How does an antibody grip a site that is partly greasy and partly charged? On this MerR family DNA-binding transcriptional regulator from a Myxococcales bacterium, short helices and loops display aromatic rings alongside arginines and polar groups. Covering the rings is generally favorable, but polar groups pulled out of water need new partners.

All structures here are predictions, and every effect on binding is computed from the modelled interface, not measured.

Target sequence: MANSDSPKLTLDLDEAPRWITTAEAAQIARVTVRTVRRWISVGYIRASKPAGGRVLIDRDSLRAFIEDSAA

Starting antibody Fv: VH: QVQLQQSGTELKKPGASVKISCKATGYTSTYDTIEWIKQRPGHGLEWIGEINPRNGGANYNENFKGKATFTANTSSNTVYMQLSSLTSEDSAVYYCARSNPITGETYWGQGTLVTVSA VL: DIVMTQSQKFMSTSVGDRVSVTCKASQNILNKLAWYQEKPGQSPKTLIYSATTRASGVPDRFTGSASGTDFTLTITNVQSEDLAEYFCQQLDGIPFTFGGGTKLEIK

Backbone model:
């Protein structure tokens, strides 16, 4: 089944780069990219967009958000 | 455990504005979203938007931009929705709801009836 | 906008029966789907979130299931207090749209 063979979350937040893509953040949190963008827009997670680059998520802010929201 | 207390019934004339409050008590998750929902008979439920109660960051349904404005008072755990330029189409029950931003688990307020008539 | 369709506006059942309320999303929502119960004179109450997870205090006779974009709330051993309107909502993409609702009558 495709669900049982879905890409595993291989990116541990403790082992992830400081800055990760919106796609990586979405995979970690098991949500869509549009949900990650929503979290950025309401200020739940921290993001940065270098000039000419794509949006990157602060992995530590994502960890804090996930851990607090699970509590 | 989580309780949302909304302000009371509002009777307004066309052209006025109204401000509805939603105060959270009990469980205090730092990251729960406060949603606003409109309920009219025959029109079902409409999502108006959401606000981060800590910093006031908000997303609005495009259909309510210019109609609804959200604000937050972090010291009192209260968010507000203001509806401007009221018409009879704004007569509805308005709910605030507190949602976990990851799981979507949602707790509803008791609702606030707004009636707009001349 | 993601459209949520509840094709049955009214349903009738009897105490002890099994009934299924359906909801269809216009696109994949990664099971970010909630079911709410609104009893007459009361505010909505969350029954199910994440498509299949029962909220605290909800009897196990309420079950959520999903197949792709088709979502089902199944109520077994229906009780007289289940007289309510049932709504689905997707929580995957803003605006977080609702289905049109299904009113359940108990004979």
């Amino acid at each position: 089944m495709a669900n049982s063979d879905s890409p595993k979350l291989t990116l541990d937040l403790d082992e992830a780069p400081r800055w990760i893509t919106t796609a990586e953040a979405a995979q970690i949190a098991r949500v869509t990219v549009r949900t990650v963008r929503r979290w950025i827009s309401v200020g739940y997670i921290r993001a940065s967009k270098p000039a000419g680059g794509r949006v990157l998520i602060d992995r530590d802010s994502l960890r804090a958000f996930i851990e607090d929201s699970a509590a | 455990q989580v309780q949302l207390q909304q302000s009371g019934t509002e009777l307004k004339k066309p052209g006025a504005s109204v401000k509805i409050s939603c105060k959270a008590t009990g469980y205090t998750s730092t990251y729960d979203t406060i949603e606003w929902i409109k309920q009219r008979p025959g029109h079902g439920l409409e999502w108006i938007g959401e606000i981060n109660p800590r910093n006031g960051g908000a997303n609005y349904n495009e259909n309510f931009k210019g109609k609804a404005t959200f604000t937050a008072n972090t010291s009192s755990n209260t968010v507000y929705m203001q509806l401007s330029s009221l018409t009879s189409e704004d007569s509805a029950v308005y709910y605030c709801a507190r949602s976990n931003p990851i799981t979507g688990e949602t707790y509803w307020g008791q609702g606030t009836l707004v009636t707009v008539s001349a | 906008d993601i459209v949520m369709t509840q094709s049955q506006k009214f349903m009738s059942t009897s105490v002890g029966d099994r009934v299924s309320v359906t909801c269809k999303a216009s696109q994949n929502i990664l099971n970010k789907l909630a079911w709410y119960q609104e009893k007459p004179g009361q505010s909505p109450k969350t029954l199910i979130y994440s498509a299949t997870t029962r909220a605290s205090g909800v009897p196990d006779r309420f079950t959520g299931s999903a197949s792709g974009t088709d979502f089902t709330l199944t109520i077994t051993n229906v009780q007289s207090e289940d007289l309510a309107e049932y709504f689905c909502q997707q929580l995957d993409g803003i605006p977080f749209t609702f289905g049109g609702g299904t009113k359940l009558e108990i004979k």

Antibody residues carry HC (heavy chain) or LC (light chain), and unprefixed residues belong to the target. Numbering runs sequentially along each chain. Each step modifies the parent sequence, meaning the best design so far, and is compared with it. Only substitutions from an improved design are carried forward.

Q: What do HC I102L in CDR-H3 and LC I29L in CDR-L1 do?

A: The pair is predicted to improve binding, and both enter the parent sequence. HC L102 keeps isoleucine's packing against target W39, I66 and S69 while trading F65 for A70. LC position 29 has no consistent target contact either way. Elsewhere, hydrogen bonds form from HC S29 to D68 and LC D92 to T35. Leucine's branching may suit this hydrophobic patch, though neither substitution is tested alone.

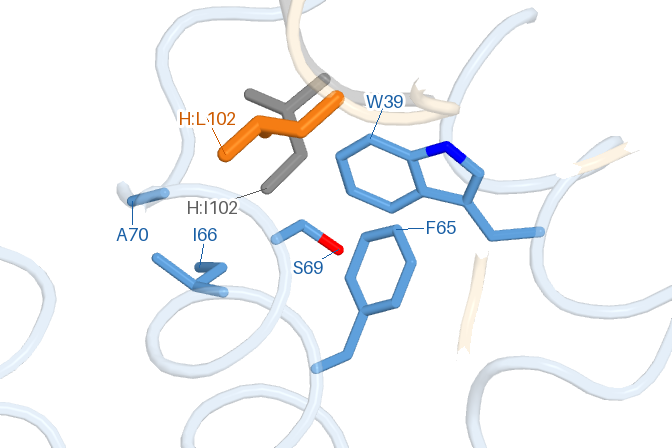
HC I102L, with the old side chain gray, the new one orange, and target W39, F65, I66, S69 and A70 blue. Each close-up shows one of several predicted models, with close polar atoms joined by dashes; the text follows the consensus of the predictions, so the two can differ.

Q: How about HC Y31E in CDR-H1, HC N100I in CDR-H3 and LC L30R in CDR-L1?

A: This is a far poorer predicted binder, with no reliable pose to inspect. In the parent sequence, HC Y31 lies against Y44, F65 and D68, HC N100 hydrogen-bonds to the S69 backbone, and LC L30 covers V31 and T32. Glutamate near D68 could be repelled, but any of the three might contribute.

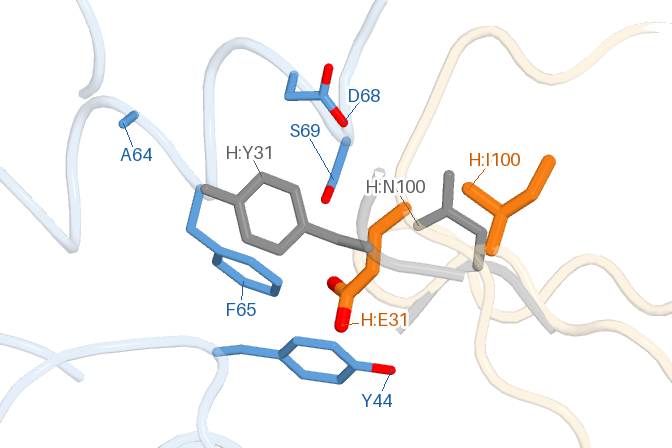
HC Y31E and HC N100I, overlaid on the earlier pose beside target Y44, F65, D68 and S69.

Q: What if two charges are reversed, with HC D32K in CDR-H1 and LC K32E in CDR-L1?

A: The variant is predicted to bind worse. LC E32 hydrogen-bonds to T35 and the T32 backbone, where lysine only grazes V31. However, HC K32 loses aspartate's backbone hydrogen bond to Y44, and the bonds from HC T33 to R38 and HC N59 to S41 disappear. The losses apparently outweigh the gains.

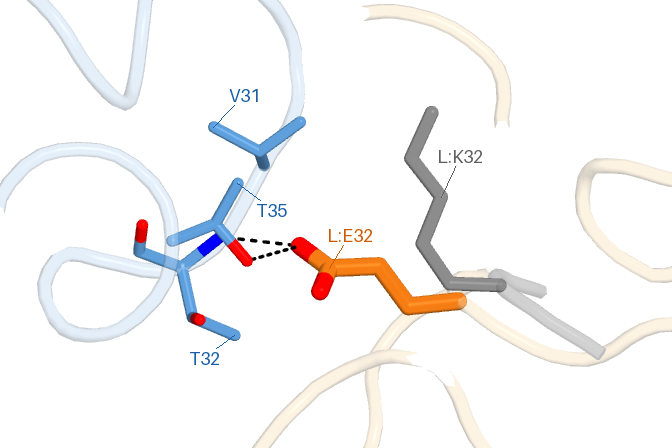
LC K32E beside target V31, T32 and T35.

Q: What happens when HC Y31R joins LC D92T and LC I94T in CDR-L3?

A: Together they are predicted to impair binding severely. In the parent sequence, LC D92 forms a salt bridge with R34 and hydrogen bonds with T32 and T35, while LC I94 rests against R38. Threonine cannot supply that salt bridge, but without a trustworthy model of the complex, the cause stays open.

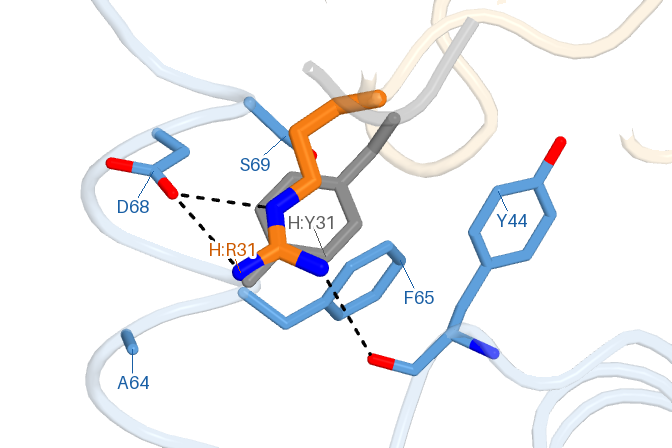
HC Y31R with target Y44, F65 and D68.

Q: How do HC N59S in CDR-H2 and LC D92N fare?

A: They give a poorer predicted binder. HC S59 loses asparagine's hydrogen bond to S41. LC N92, shaped like aspartate but neutral, gives up the R34 salt bridge and only brushes T32 and T35. Backbone hydrogen bonds from HC Y31 and HC T33 to Y44 also vanish.

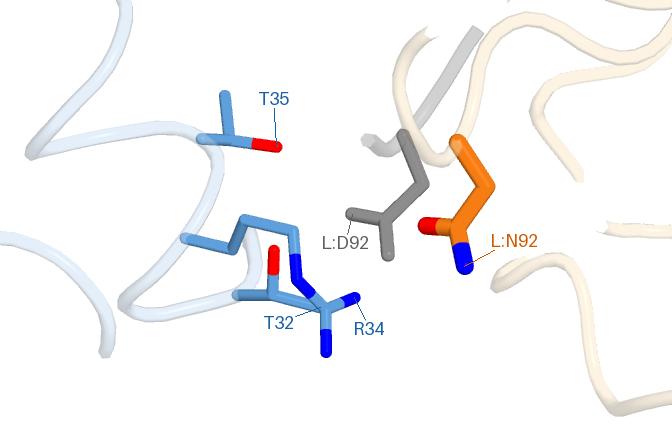
LC D92N near target T32, R34 and T35.

Q: What comes of HC Y31A with HC N100D?

A: The design is predicted to bind far worse, and its placement on the target is uncertain. Alanine removes the ring that lies against Y44 and F65, while aspartate replaces the amide that hydrogen-bonds to the S69 backbone. Lost packing or a poorly accommodated charge could each be responsible.

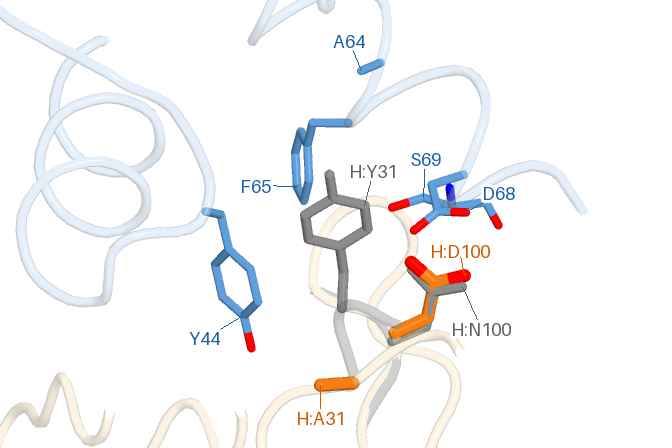
HC Y31A and HC N100D beside target Y44, F65, D68 and S69.

Q: And LC D92N paired with HC N59G?

A: This version is predicted to bind worse. Glycine has no side chain to offer S41, and LC N92 again makes only glancing contact with T32 and T35. The backbone bond from LC N28 to R34 goes too. Both steps containing LC D92N also alter HC N59, so the costs at these two polar sites cannot be separated.

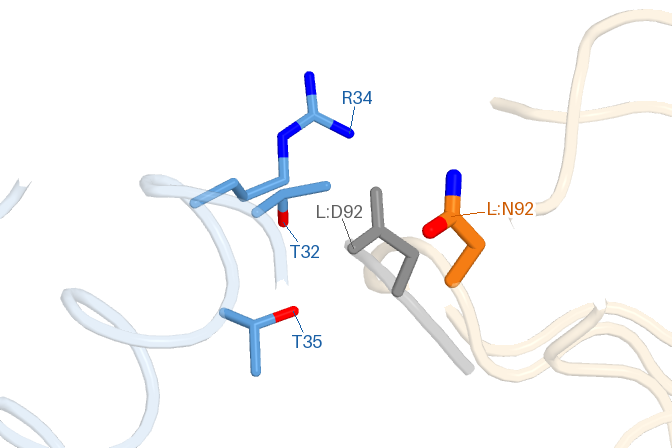
LC D92N with target T32, R34 and T35.

Q: What is the effect of HC G57L in CDR-H2 and LC L91S in CDR-L3?

A: The result is a far better predicted binder, and both substitutions join the parent sequence. HC L57 packs against V42, which glycine scarcely reaches. LC S91 lightly touches T35 and R38, where leucine has no consistent contact. HC L102 also picks up F65, although HC T33 loses its hydrogen bond to R38. Covering a hydrophobic valine with leucine is a plausible source of the gain, but the smaller, polar serine may help too.

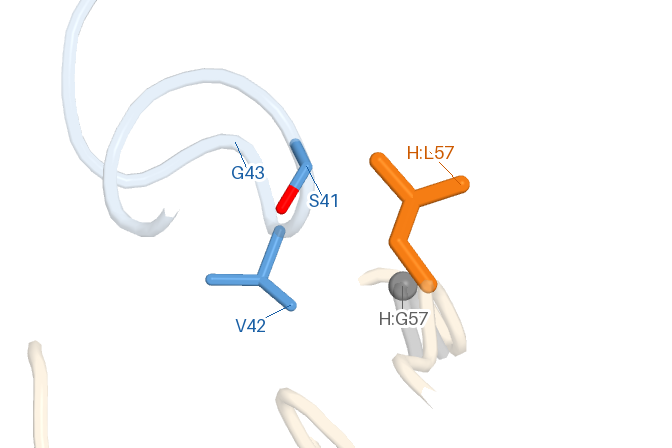
HC G57L beside target S41, V42 and G43.

Q: What do LC D92T and LC I94T do as a pair?

A: They are predicted to impair binding greatly. LC T92 makes backbone hydrogen bonds to T32 and T35, but aspartate's side-chain bonds and its salt bridge with R34 are gone. LC Q27 and LC N28 lose their hydrogen bonds to R34 as well. LC T94 still rests against R38 and adds a backbone bond to R34, so the contacts point toward LC D92T as the likelier cause.

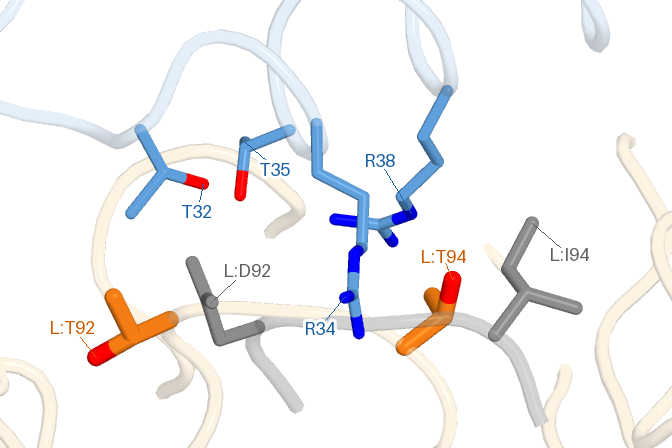
LC D92T and LC I94T with target T32, R34, T35 and R38.

Q: What if LC I94T comes with HC A58V in CDR-H2?

A: Predicted binding is about the same, and the parent sequence stays as it is. HC position 58 only skims V42 with either side chain, and LC T94 packs against R38 as isoleucine does. A few added contacts elsewhere, including HC N59 against V42, bring no clear benefit. Threonine, branched like isoleucine, seems tolerated here, which strengthens the suspicion that LC D92T drives the previous result.

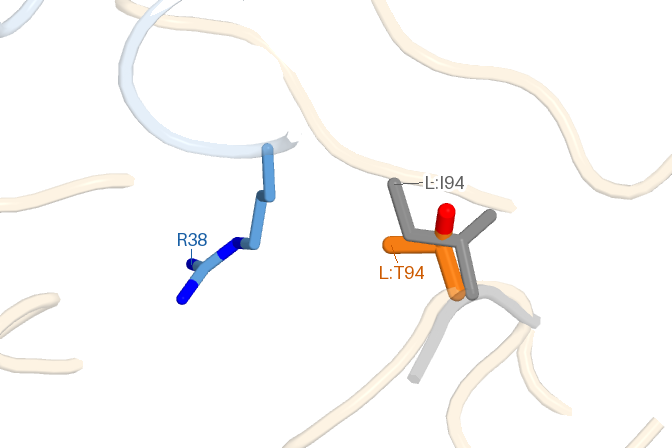
LC I94T next to target R38.

Q: How does the interface respond to LC L30F and LC D92S?

A: This variant is a poorer predicted binder. The larger LC F30 keeps V31 and T32 and extends to R30. LC S92, however, holds T32 and T35 only through backbone hydrogen bonds. R34 loses its salt bridge and, once more, its bonds to LC Q27 and LC N28. The aspartate may be holding that arginine where its other partners can reach it, a role that extra packing apparently does not replace.

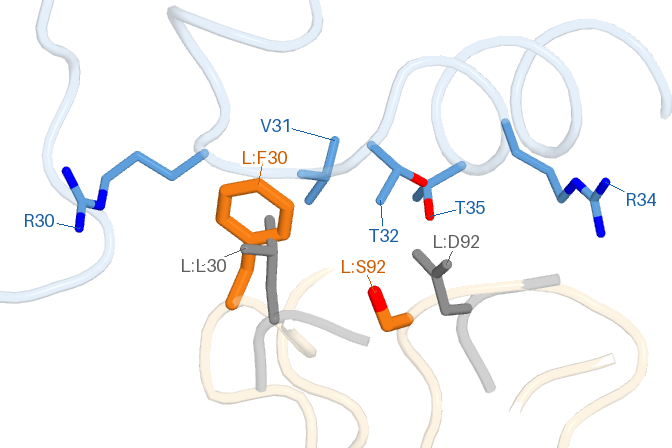
LC D92S and LC L30F beside target R30, V31, T32, R34 and T35.

Q: What about HC T30L in CDR-H1, HC P101L in CDR-H3 and LC D92S?

A: The trio is predicted to bind much worse, and no dependable complex emerges. In the parent sequence, HC T30 only brushes D68, whereas HC P101 sits against Y44 and F65 and makes a backbone hydrogen bond to W39. Proline's rigid ring may shape the loop for this aromatic patch. The R34 salt bridge is removed at the same time, so the blame cannot be assigned to one substitution.

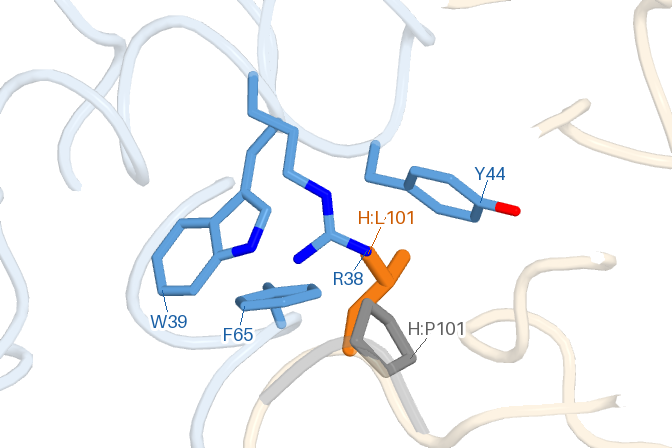
HC P101L among target R38, W39, Y44 and F65.

Q: Where do HC L102Y and the CDR-L3 substitution LC G93R lead?

A: They lead to a poorer predicted binder. HC Y102 retains all of leucine's packing partners and adds a hydrogen bond to the A29 backbone. LC R93 presses against R34, which glycine hardly touches, bringing two positive charges together, and LC Q27 loses its bond to R34. Repulsion is the likelier explanation, although a cost from the bulkier tyrosine cannot be excluded.

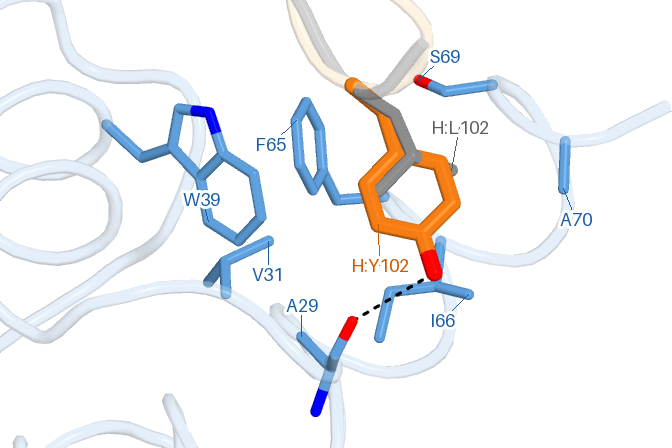
HC L102Y with target A29, W39, F65, I66, S69 and A70.

Q: What happens with HC Y31R, HC G104D in CDR-H3 and LC F96I in CDR-L3?

A: This combination is predicted to bind better, and all three enter the parent sequence. HC R31 gives up tyrosine's packing against Y44 and A64, but keeps the backbone bond to Y44, still lies against F65 and D68, and adds a salt bridge with D68. HC D104 forms a salt bridge with R38 from a position that previously has no consistent contact. LC I96 packs against R38 as phenylalanine does, and R38 also gains a salt bridge from HC E35 and a backbone hydrogen bond from LC S91.

Better charge pairing probably explains the gain, though no substitution is isolated. HC Y31R also appears in the earlier, far poorer design with LC D92T, which suggests that its companions are the problem there.

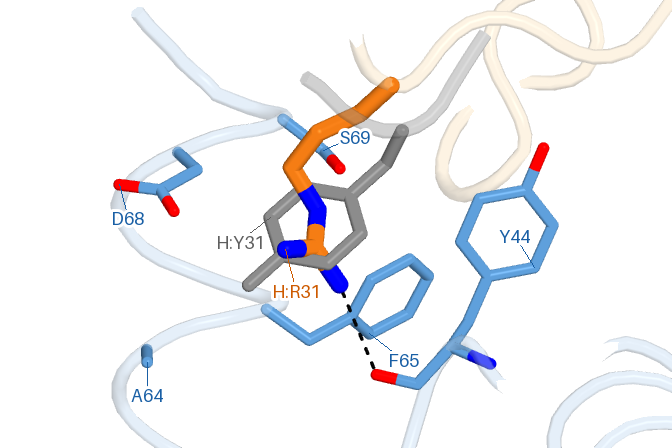
HC Y31R beside target Y44, A64, F65 and D68.

Q: How do HC L57P, HC P101K and LC D92E fare together?

A: They are predicted to impair binding sharply, leaving no pose that can be trusted. Proline replaces the leucine covering V42 and restricts the backbone, while lysine brings a charge to the position facing Y44 and F65. LC E92 keeps its negative charge but is longer than aspartate, so it may not fit T32, R34 and T35 at once. Any of these could matter.

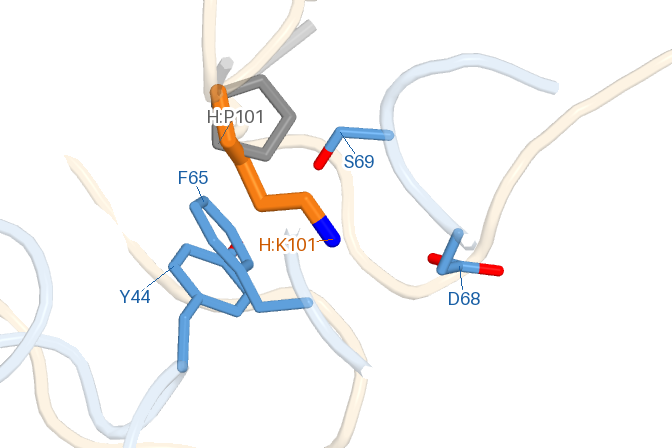
HC P101K near target Y44, F65, D68 and S69.

Q: What do LC L30M and LC K32V do in CDR-L1?

A: They make a far poorer predicted binder. LC M30 leaves leucine's place against V31 and T32 and only grazes T22. LC V32 packs against V33 and R34, whereas lysine lightly touches V31 and T35. LC D92 loses its backbone bond to T35, and LC I96 comes away from R38. The changed partners suggest that the light chain shifts on the target, though the contacts do not reveal which substitution moves it.

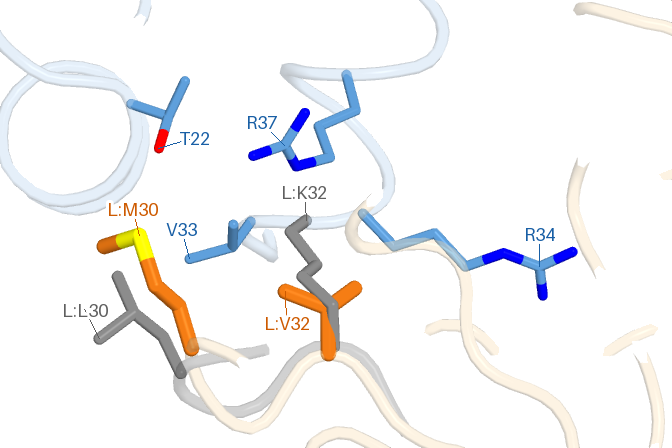
LC L30M and LC K32V, with the earlier binder overlaid on the new pose beside target T22, V33, R34 and R37.

The best design overall carries HC Y31R, HC G57L, HC I102L and HC G104D, together with LC I29L, LC L91S and LC F96I. It is a far better predicted binder than the starting antibody, and its interface is modelled with confidence.

Final antibody Fv: VH: QVQLQQSGTELKKPGASVKISCKATGYTSTRDTIEWIKQRPGHGLEWIGEINPRNGLANYNENFKGKATFTANTSSNTVYMQLSSLTSEDSAVYYCARSNPLTDETYWGQGTLVTVSA VL: DIVMTQSQKFMSTSVGDRVSVTCKASQNLLNKLAWYQEKPGQSPKTLIYSATTRASGVPDRFTGSASGTDFTLTITNVQSEDLAEYFCQQSDGIPITFGGGTKLEIK

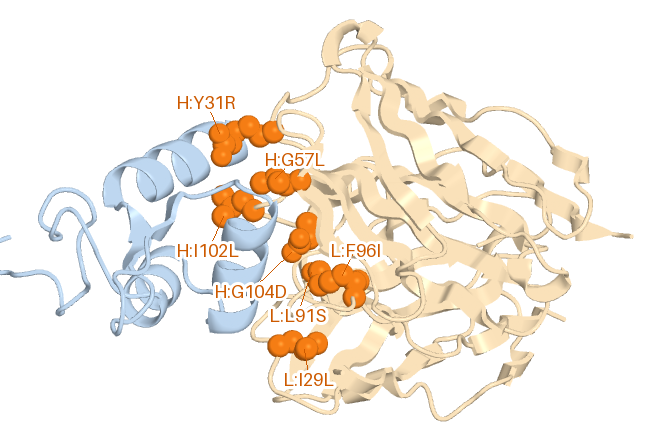
The whole final complex, with the target pale blue, the binder pale orange, and side chains that differ from the start as orange spheres.

For this target, the predictions favor nonpolar cover over the greasy surfaces and opposite charges beside the charged ones. HC P101 and HC L102 cover the patch formed by W39, Y44, F65 and I66, while HC L57 covers V42 and LC L30 covers V31. R38 is best served by the acidic HC E35, HC E50 and HC D104, with LC I94 and LC I96 packed alongside and threonine apparently tolerated at LC position 94. At HC position 31, arginine can both lie against F65 and pair with D68.

The predictions also favor keeping the polar anchors. Chief among them is LC D92, which engages T32, R34 and T35. Every design that replaces it is predicted to bind worse, though always with other substitutions present. HC T33 and the asparagines at HC positions 52, 55, 59 and 100 supply hydrogen bonds to Y44, V42, S41 and S69. The changes to avoid, as far as these combined steps can show, are removing that aspartate, placing a positive charge against R34, replacing HC P101 or LC L30, shortening HC N59, and making HC position 31 small or acidic.